# Substitutions in a minibinder against a Bacillota TIM barrel

The target is a xylose isomerase-like TIM barrel from Bacillota, possibly one domain of a larger protein. The site lies mostly on its helices and neighbouring loops.

Target sequence: MQFSTFKEELFDEQQRGRMAEFCDEYGLDGMEVFMDDVLSRDQELKKEKQSILDKLRALHVKRIHCSYWAYPTSFLTKNNFYELIDRFGSMEDVISYYGDLTGDHMFKRWADEYQIATELKAQAYTFHLIDYAPIDGKWEFTISKSEIRQAMIYMVQQFLNYLMDKQLITEDSPLIEVENAGWGLEHGLQTADDYRLMYRQLYDPFQKVKISWDINHLLHAIGFDEKQNCARFFLPDNEISPKMYDLQQCYGSNPQIFAQEWLEQNIFDSELLHQVSCIHLSDCDLKKTEFFRNGKLTGRYYEEITSLDSWDKQEEYGVNIVLTSYDSHIPLGDGILDPASIKEMILKIRTVQSNLAILHELKNNIDQTEALRKQLDRLNLK

Starting minibinder, 64 residues: FMSELLQHFVIKMLENMLKEVIEQLIEVIKNADPDSKDDKLIIEYLSESIEALIDELIKKKKEQ

Computed backbone of the complex, before any changes:
């Protein structure tokens, strides 16, 4: 099965009225939407469940991504309330979002969205649990990687517990997909080691929690060292396992092979392969780019990444900008990946996971329809 | 419902959060602008969170 992300502003008005015909033309089984794109565009949809369902059906939505969640560990760790107020607009909005420091409103919001996914008969409801970008213009994680991993596992478990306590989850409910986070700008569950620790700790009696591997995010751990003309891990030295070190020694001078072997090492983990339900497919050029303002990285640079095509305008105001390659989401074959090797990998996964979903997730600042056509043609799955 | 390892982590995390929230509340009260609506709301949020964290801690310890 193949799906695409829906960004309403990226499709022309005729396509938005004909999403089922669009999917048929491109060989897609449906769309996936980020719930913030649906709910934030029409406040009445928050209160009108049937109206929301009718819109989602008209858009041919078969998969739902959770609302964007800024600072998911803020209710678990130290908070900078004035930075939260700046992000949300007011303290009323911060309180409305979290409820209290146990995050009660956050879990209620996810449960309400999951209930919409259930009534839609959606295939999956996807989490992308990350910790937030830097505070005071510094690139510092809010807590240690190990603590972030445990906090994310706790949040998955608390969501399951909330659903079970409210009797909102059954064997027929949508999958709960956990998407891996990238390195650099994001903390979260990132590699096979992290997911293995999750499944060893998780209580999931309905067996709904599954893995959504974002290929671009897996590649985030890899950078290109121009001075040594080789690929190497971006990861801190204390997170480079013996297997990762061996990969770098064997393939570091061959970035394409290194990237493929890294993806397969994580995806084909013997404890995890049966839990893989989705691949988010895009390519990455392995370069690392950061945003700066007056030589200082700010807490707003994540928002500025989405406007990379406006560099000329920002240079006029003295902003130095360095792109990160790991957040590119470019068509398969335009970056480091080999389309034939990725196709073979997908076919191998499907021998175990016959219903594996492929989500075509392409950057919203390019011609997304043309990028989708390129990727579909190069992947050539049907 | 949680594994023993995750439950141990969560109890420790909630205990640390409760300590930090109490310390933050004291500091915010000391520095609050009495005419700031946001400062008043931060105080309210931290105060209500103390009760919620205590309730959650008691719940998690009973599940041990």
């Amino acid at each position: 099965m193949q799906f695409s992300t829906f960004k309403e502003e990226l499709f022309d008005e005729q396509q938005r009225g004909r999403m089922a015909e669009f999917c048929d033309e491109y060989g897609l089984d449906g769309m996936e939407v980020f719930m913030d794109d649906v709910l934030s565009r029409d406040q009445e949809l928050k209160k009108e469940k049937q109206s929301i369902l009718d819109k989602l059906r008209a858009l041919h939505v078969k998969r739902i991504h959770c609302s964007y969640w800024a600072y998911p560990t803020s209710f678990l760790t130290k908070n900078n309330f004035y930075e939260l107020i700046d992000r949300f607009g007011s303290m009323e909005d911060v309180i409305s979002y979290y409820g209290d420091l146990t995050g009660d409103h956050m879990f209620k919001r996810w449960a309400d969205e999951y209930q919409i996914a259930t009534e839609l008969k959606a295939q999956a409801y996807t989490f992308h649990l990350i910790d937030y970008a830097p505070i005071d213009g510094k690139w510092e994680f809010t807590i240690s990687k190990s603590e972030i991993r445990q906090a994310m596992i706790y949040m998955v478990q608390q969501f399951l517990n909330y659903l079970m306590d409210k009797q909102l989850i059954t064997e027929d409910s949508p999958l709960i997909e956990v998407e891996n986070a990238g390195w650099g700008l994001e903390h979260g569950l990132q590699t096979a080691d992290d997911y293995r620790l999750m499944y060893r700790q998780l209580y999931d009696p309905f067996q709904k929690v599954k893995i959504s591997w974002d290929i671009n995010h897996l590649l985030h751990a890899i950078g290109f060292d121009e001075k040594q003309n080789c690929a190497r891990f971006f990861l801190p030295d204390n997170e480079i396992s013996p297997k990762m070190y061996d990969l770098q020694q064997c393939y570091g001078s061959n970035p394409q092979i290194f990237a493929q072997e890294w993806l397969e090492q994580n995806i084909f983990d013997s404890e995890l392969l049966h839990q893989v339900s989705c691949i988010h497919l895009s390519d990455c050029d392995l370069k690392k780019t950061e945003f700066f303002r007056n030589g200082k990285l700010t807490g707003r640079y994540y928002e500025e990444i989405t406007s990379l095509d406006s560099w000329d305008k920002q240079e006029e105001y003295g902003v130095n900008i360095v792109l990160t390659s790991y957040d590119s989401h470019i068509p398969l074959g335009d970056g480091i990946l080999d389309p034939a090797s990725i196709k073979e990998m997908i076919l191998k996964i499907r021998t175990v996971q016959s219903n594996l979903a492929i989500l075509h997730e392409l950057k919203n600042n390019i011609d997304q329809t043309e990028a989708l056509r390129k990727q579909l043609d190069r992947l050539n799955l049907k | 419902f949680m594994s023993e390892l995750l439950q141990h982590f969560v109890i420790k995390m909630l205990e640390n959060m409760l300590k930090e929230v109490i310390e933050q509340l004291i500091e915010v009260i000391k520095n609050a602008d009495p005419d700031s609506k946001d400062d008043k709301l931060i105080i309210e949020y931290l105060s209500e969170s103390i009760e919620a964290l205590i309730d959650e801690l008691i719940k998690k310890k009973k599940e041990q």

Every structure and binding effect here was predicted by a model, not measured. The binder's N-terminal loop and first helix lay near target Tyr154 and Gln201, while its second helix covered target Phe81, Met91 and Leu101. All substitutions were in the binder, each trial starting from the best design so far.

## Trial 1: Phe1→His

Histidine at the N-terminus outperformed the starting design in silico and was kept. It rested against target Tyr203 as phenylalanine had, although a backbone hydrogen bond to target Asn161 disappeared. Elsewhere, new contacts included binder Phe9 with target Tyr154. A more polar ring may suit this chain end.

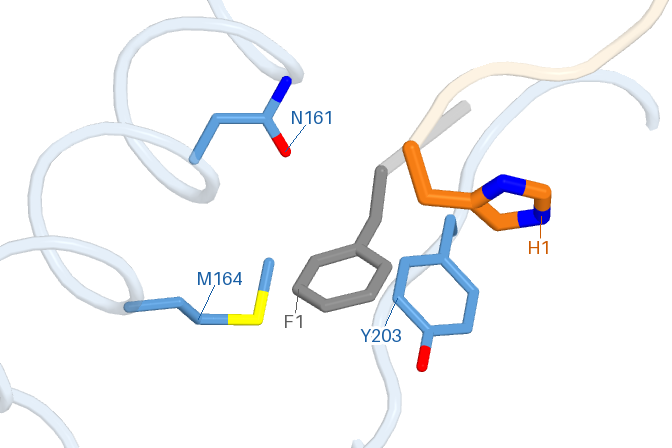
Phe1→His near target Asn161 and Tyr203, with the old side chain gray, the new one orange and target residues blue. Throughout, dashed lines are the polar contacts of just the one model drawn; the text counts only contacts that most of the models share.

## Trial 2: Leu46→Phe

This substitution underperformed the best design so far by a wide margin in silico and was dropped. Both side chains touched target Phe81, but binder Gln24 lost its hydrogen bond to the target Asn79 backbone, and binder Asp38 approached the like-charged target Glu92. The bulkier ring may have shifted the helices.

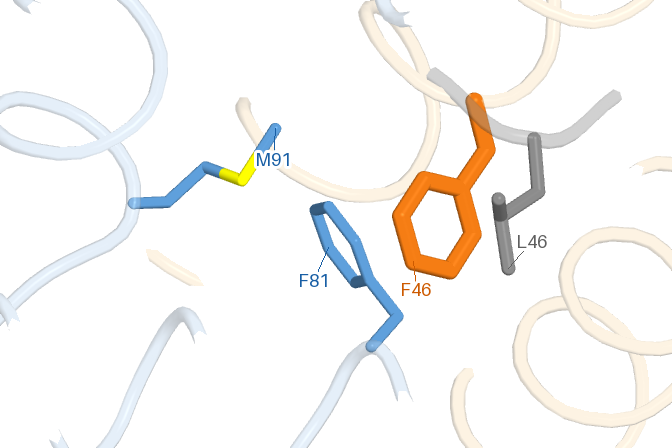
Leu46→Phe beside target Phe81 and Met91.

## Trial 3: Met2→Ile, His1→Phe, Ser3→Ala and Ser49→Glu

In silico, this set underperformed badly and was discarded. The binder could not be placed reliably, so only the old contacts offer clues. Alanine lacks the hydroxyl that binder Ser3 offered the target Gln201 backbone, and glutamate put a charge where binder Ser49 had met hydrophobic target Leu101. Either could have contributed.

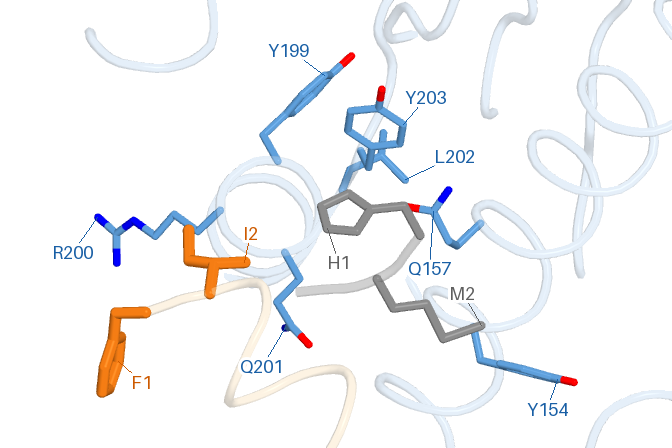
Met2→Ile and His1→Phe overlaid on the earlier pose, near target Tyr154, Gln157 and Tyr203.

## Trial 4: Val10→Ala, Met13→Tyr and Lys60→His

Together these outperformed the best design so far in silico, and all were carried forward. Binder Ala10 still touched target Tyr154, while position 13 kept that same partner and exchanged target Leu76 for Ala151. Binder His60 hydrogen-bonded to target Tyr154, whereas lysine had lacked a steady partner. The three may have enclosed that tyrosine better, but none was tested alone.

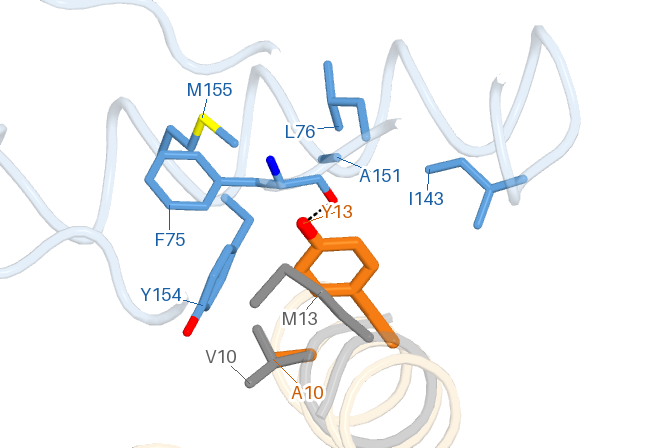
Met13→Tyr and Val10→Ala around target Leu76, Ala151 and Tyr154.

## Trial 5: Leu5→Ala, Phe9→Ile, Tyr13→Phe and Leu46→Asp

The variant heavily underperformed in silico and was dropped, with no dependable binding geometry. Binder Phe9 had spanned target Glu147, Gln150, Ala151 and Tyr154, a surface isoleucine probably covers less well. Aspartate at binder position 46 may also have been costly beside the nonpolar ring of target Phe81.

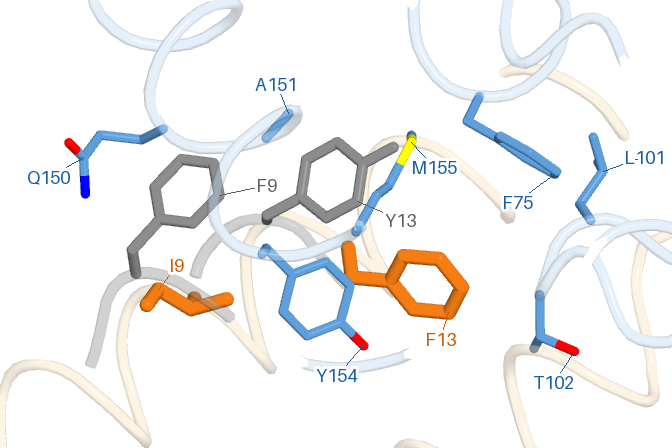
Phe9→Ile and Tyr13→Phe overlaid on the earlier pose, near target Gln150, Ala151 and Tyr154.

## Trial 6: Leu5→Glu, Glu20→Asp, Tyr45→Phe and Leu46→Ser

This combination outperformed in silico and became the best design so far. Binder Phe45 retained tyrosine's partners, including target Phe81, Met91, Ile95 and Leu101, suggesting that the hydroxyl was dispensable. Binder Glu5 stayed against target Gln201, position 20 still had no steady partner, and binder Ser46 only grazed target Phe81. Binder Gln24 gained packing against target Asn79, but these modest changes do not clearly explain the gain.

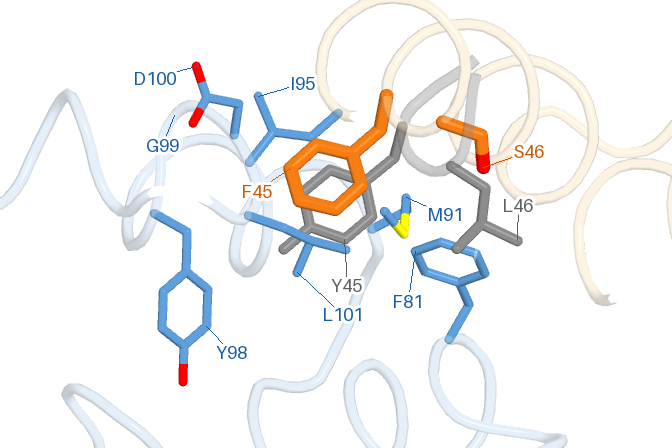
Tyr45→Phe and Leu46→Ser near target Phe81, Met91, Ile95 and Leu101.

## Trial 7: Leu6→Gln, Tyr13→Phe, Glu23→His and Glu48→Asp

These were rejected after greatly underperforming in silico. Binder Leu6 had nestled against target Ile153, Tyr154 and Gln157; glutamine instead hydrogen-bonded to the backbone of target Gln201 and Leu202. Binder His1 and Ser3 lost their own hydrogen bonds, so the polar replacement may have disturbed the N-terminus. Binder Phe13 kept tyrosine's partners and added target Thr77, while positions 23 and 48 made little or no contact.

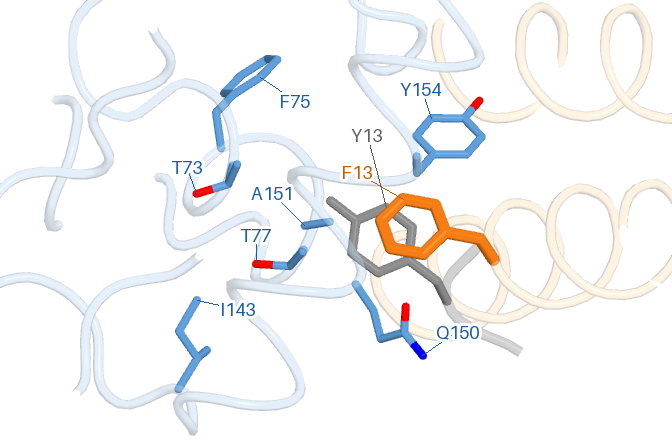
Tyr13→Phe near target Thr77, Ala151 and Tyr154.

## Trial 8: Glu5→His, Leu6→Phe and Gln24→Leu

The trio underperformed in silico and was not kept. Binder positions 5 and 6 retained their partners, but Leu24 could not reproduce glutamine's hydrogen bond to the target Phe81 backbone. Binder His1 also lost its contacts with target Gln157, Asn161 and Tyr203, perhaps displaced by the larger ring at position 6.

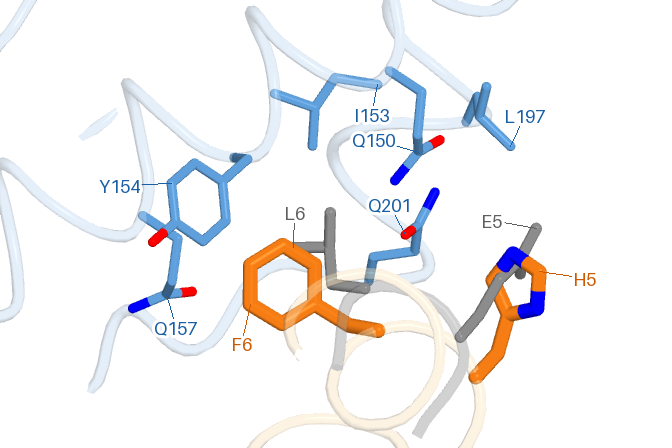
Leu6→Phe and Glu5→His beside target Ile153, Tyr154, Gln157 and Gln201.

## Trial 9: Ser3→Leu, Leu6→Met and Val28→Trp

Here the design underperformed severely in silico and was set aside. Its placement was too uncertain to read new contacts. Leucine removed the binder Ser3 hydroxyl near target Gln201, and tryptophan added considerable bulk where binder Val28 had only brushed target Tyr82. Both are plausible causes, as is reshaping position 6.

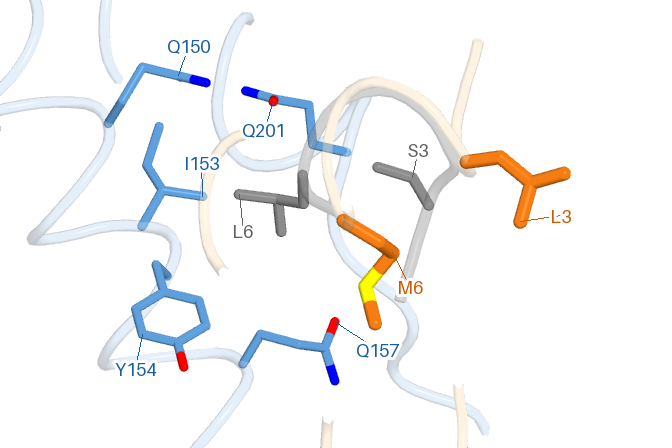
Leu6→Met and Ser3→Leu overlaid on the earlier pose, near target Ile153, Tyr154 and Gln201.

## Trial 10: Lys12→Glu, Met17→Gly and Glu56→Pro

Against the best design so far, this set underperformed in silico and was dropped. Binder position 17 lost target Leu101, position 56 lost its hydrogen bond to target Gln158, and binder His60 lost its bond to target Tyr154. Glycine and proline also tend to destabilize helices, which may have added to the cost.

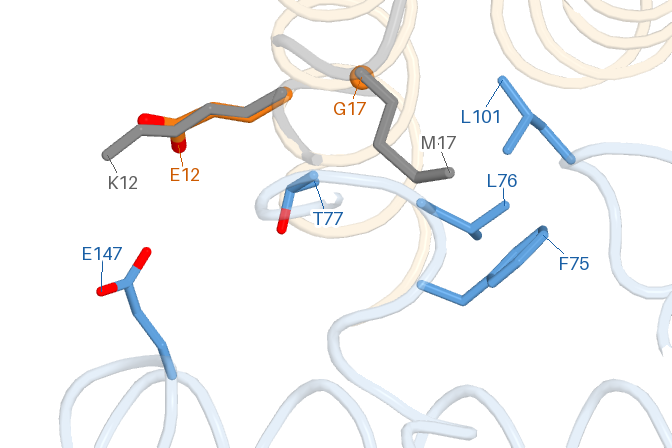
Met17→Gly and Lys12→Glu with target Leu76, Thr77, Leu101 and Glu147.

## Trial 11: Ser3→Thr, Glu5→Arg, Ile42→Val and Phe45→Val

These substitutions underperformed by a large margin in silico and were discarded. No trustworthy complex emerged. Binder Ile42 and Phe45 had covered the hydrophobic patch around target Phe81 and Met91, and two smaller valines probably left it underfilled, although the N-terminal changes cannot be excluded.

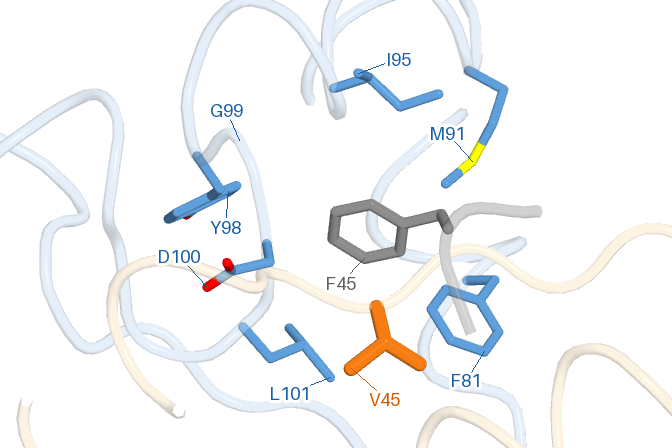
Phe45→Val overlaid on the earlier pose, among target Phe81, Met91, Ile95 and Leu101.

## Trial 12: Lys12→Glu

Alone, this charge reversal roughly matched the best design so far in silico and was not adopted. Neither side chain touched the target steadily, though binder Met17 lost contact with target Leu101. The result suggests that trial 10 suffered from its glycine, its proline or both.

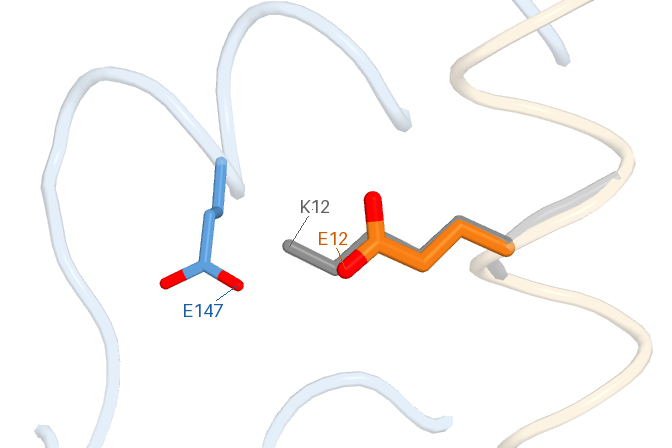
Lys12→Glu with target Glu147.

## Trial 13: Leu6→Glu, Phe9→Leu, Gln24→Met and Asp38→Met

In silico, the variant underperformed sharply, and it was dropped. Its new contacts could not be assigned with confidence. Possible causes include a charge at binder position 6 beside target Ile153, loss of the binder Phe9 ring, and loss of the binder Gln24 amide that had bonded to the target Phe81 backbone.

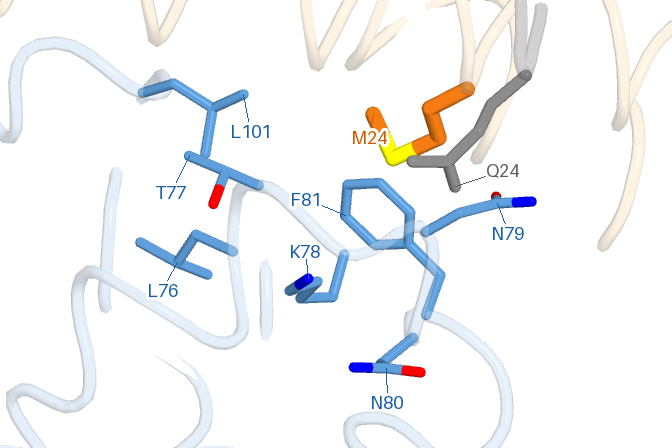
Gln24→Met near target Asn79, Asn80 and Phe81.

## Trial 14: His1→Trp, Glu5→Tyr, Ser46→His and Glu56→Gln

This group greatly underperformed in silico and was rejected. Binder Trp1 still touched target Tyr203 but lacked the backbone hydrogen bonds to target Gln157 and Asn161, while binder Tyr5 stayed on target Gln201. Position 56 switched its hydrogen bond from target Gln158 to Tyr154. Binder His46 set a ring against target Phe81, echoing trial 2 and suggesting limited room there.

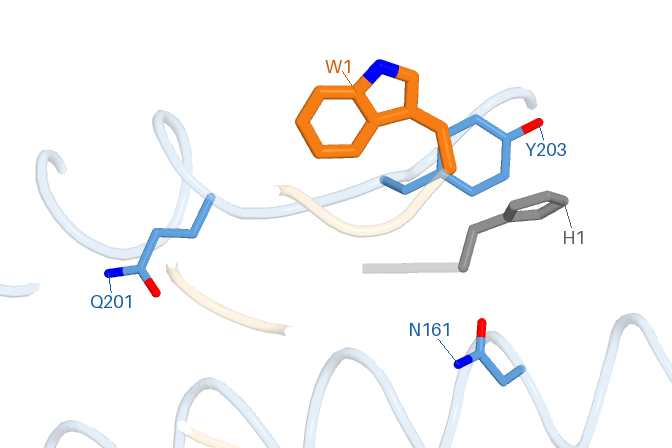
His1→Trp near target Asn161, Gln201 and Tyr203.

## Trial 15: Met2→Glu, Phe9→Asn, Gln24→Thr and Leu41→Asn

The set was discarded, having heavily underperformed in silico without settling into a reliable position. Binder Met2 and Phe9 had lain against target Tyr154, and binder Leu41 against target Met91, Glu92 and Ile95. Making all three polar probably weakened packing on both halves of the site.

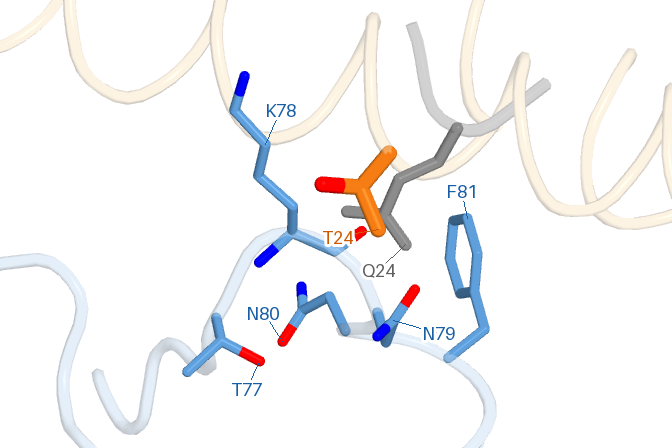
Gln24→Thr overlaid on the earlier pose, near target Asn79 and Phe81.

## The resulting design and what the target wants

The best design overall came from trial 6 and far outperformed the start in silico. It carried Phe1→His, Leu5→Glu, Val10→Ala, Met13→Tyr, Glu20→Asp, Tyr45→Phe, Leu46→Ser and Lys60→His, and its interface was confidently predicted.

Final sequence: HMSEELQHFAIKYLENMLKDVIEQLIEVIKNADPDSKDDKLIIEFSSESIEALIDELIKHKKEQ

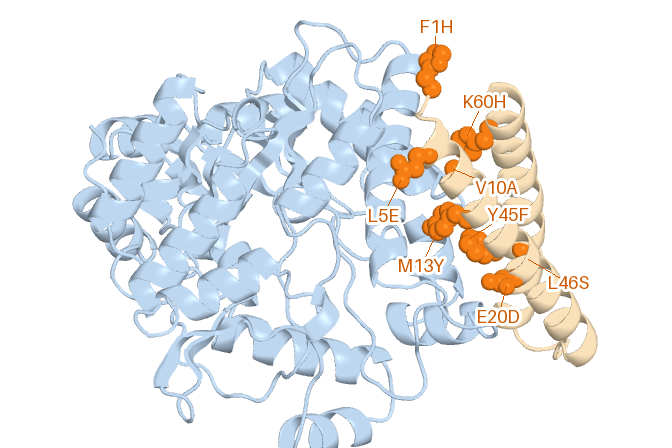
The final complex, with the target pale blue, the binder pale orange and side chains that differ from the start as orange spheres.

The predictions favor covering two patches. Around target Tyr154, they favor binder Leu6, aromatic rings at positions 9 and 13, a small residue at 10 and a hydrogen-bonding His60. Around target Phe81 and Met91, they favor substantial hydrophobic side chains: binder Leu41, Ile42 and Phe45. Binder His1, Ser3, Gln24 and Glu56 supply the surrounding hydrogen bonds. Most of these preferences are inferred from grouped substitutions.

The predictions argue against polar residues at binder position 6, smaller side chains at 9, 42 and 45, a ring at 46, and glycine or proline within the contacting helices.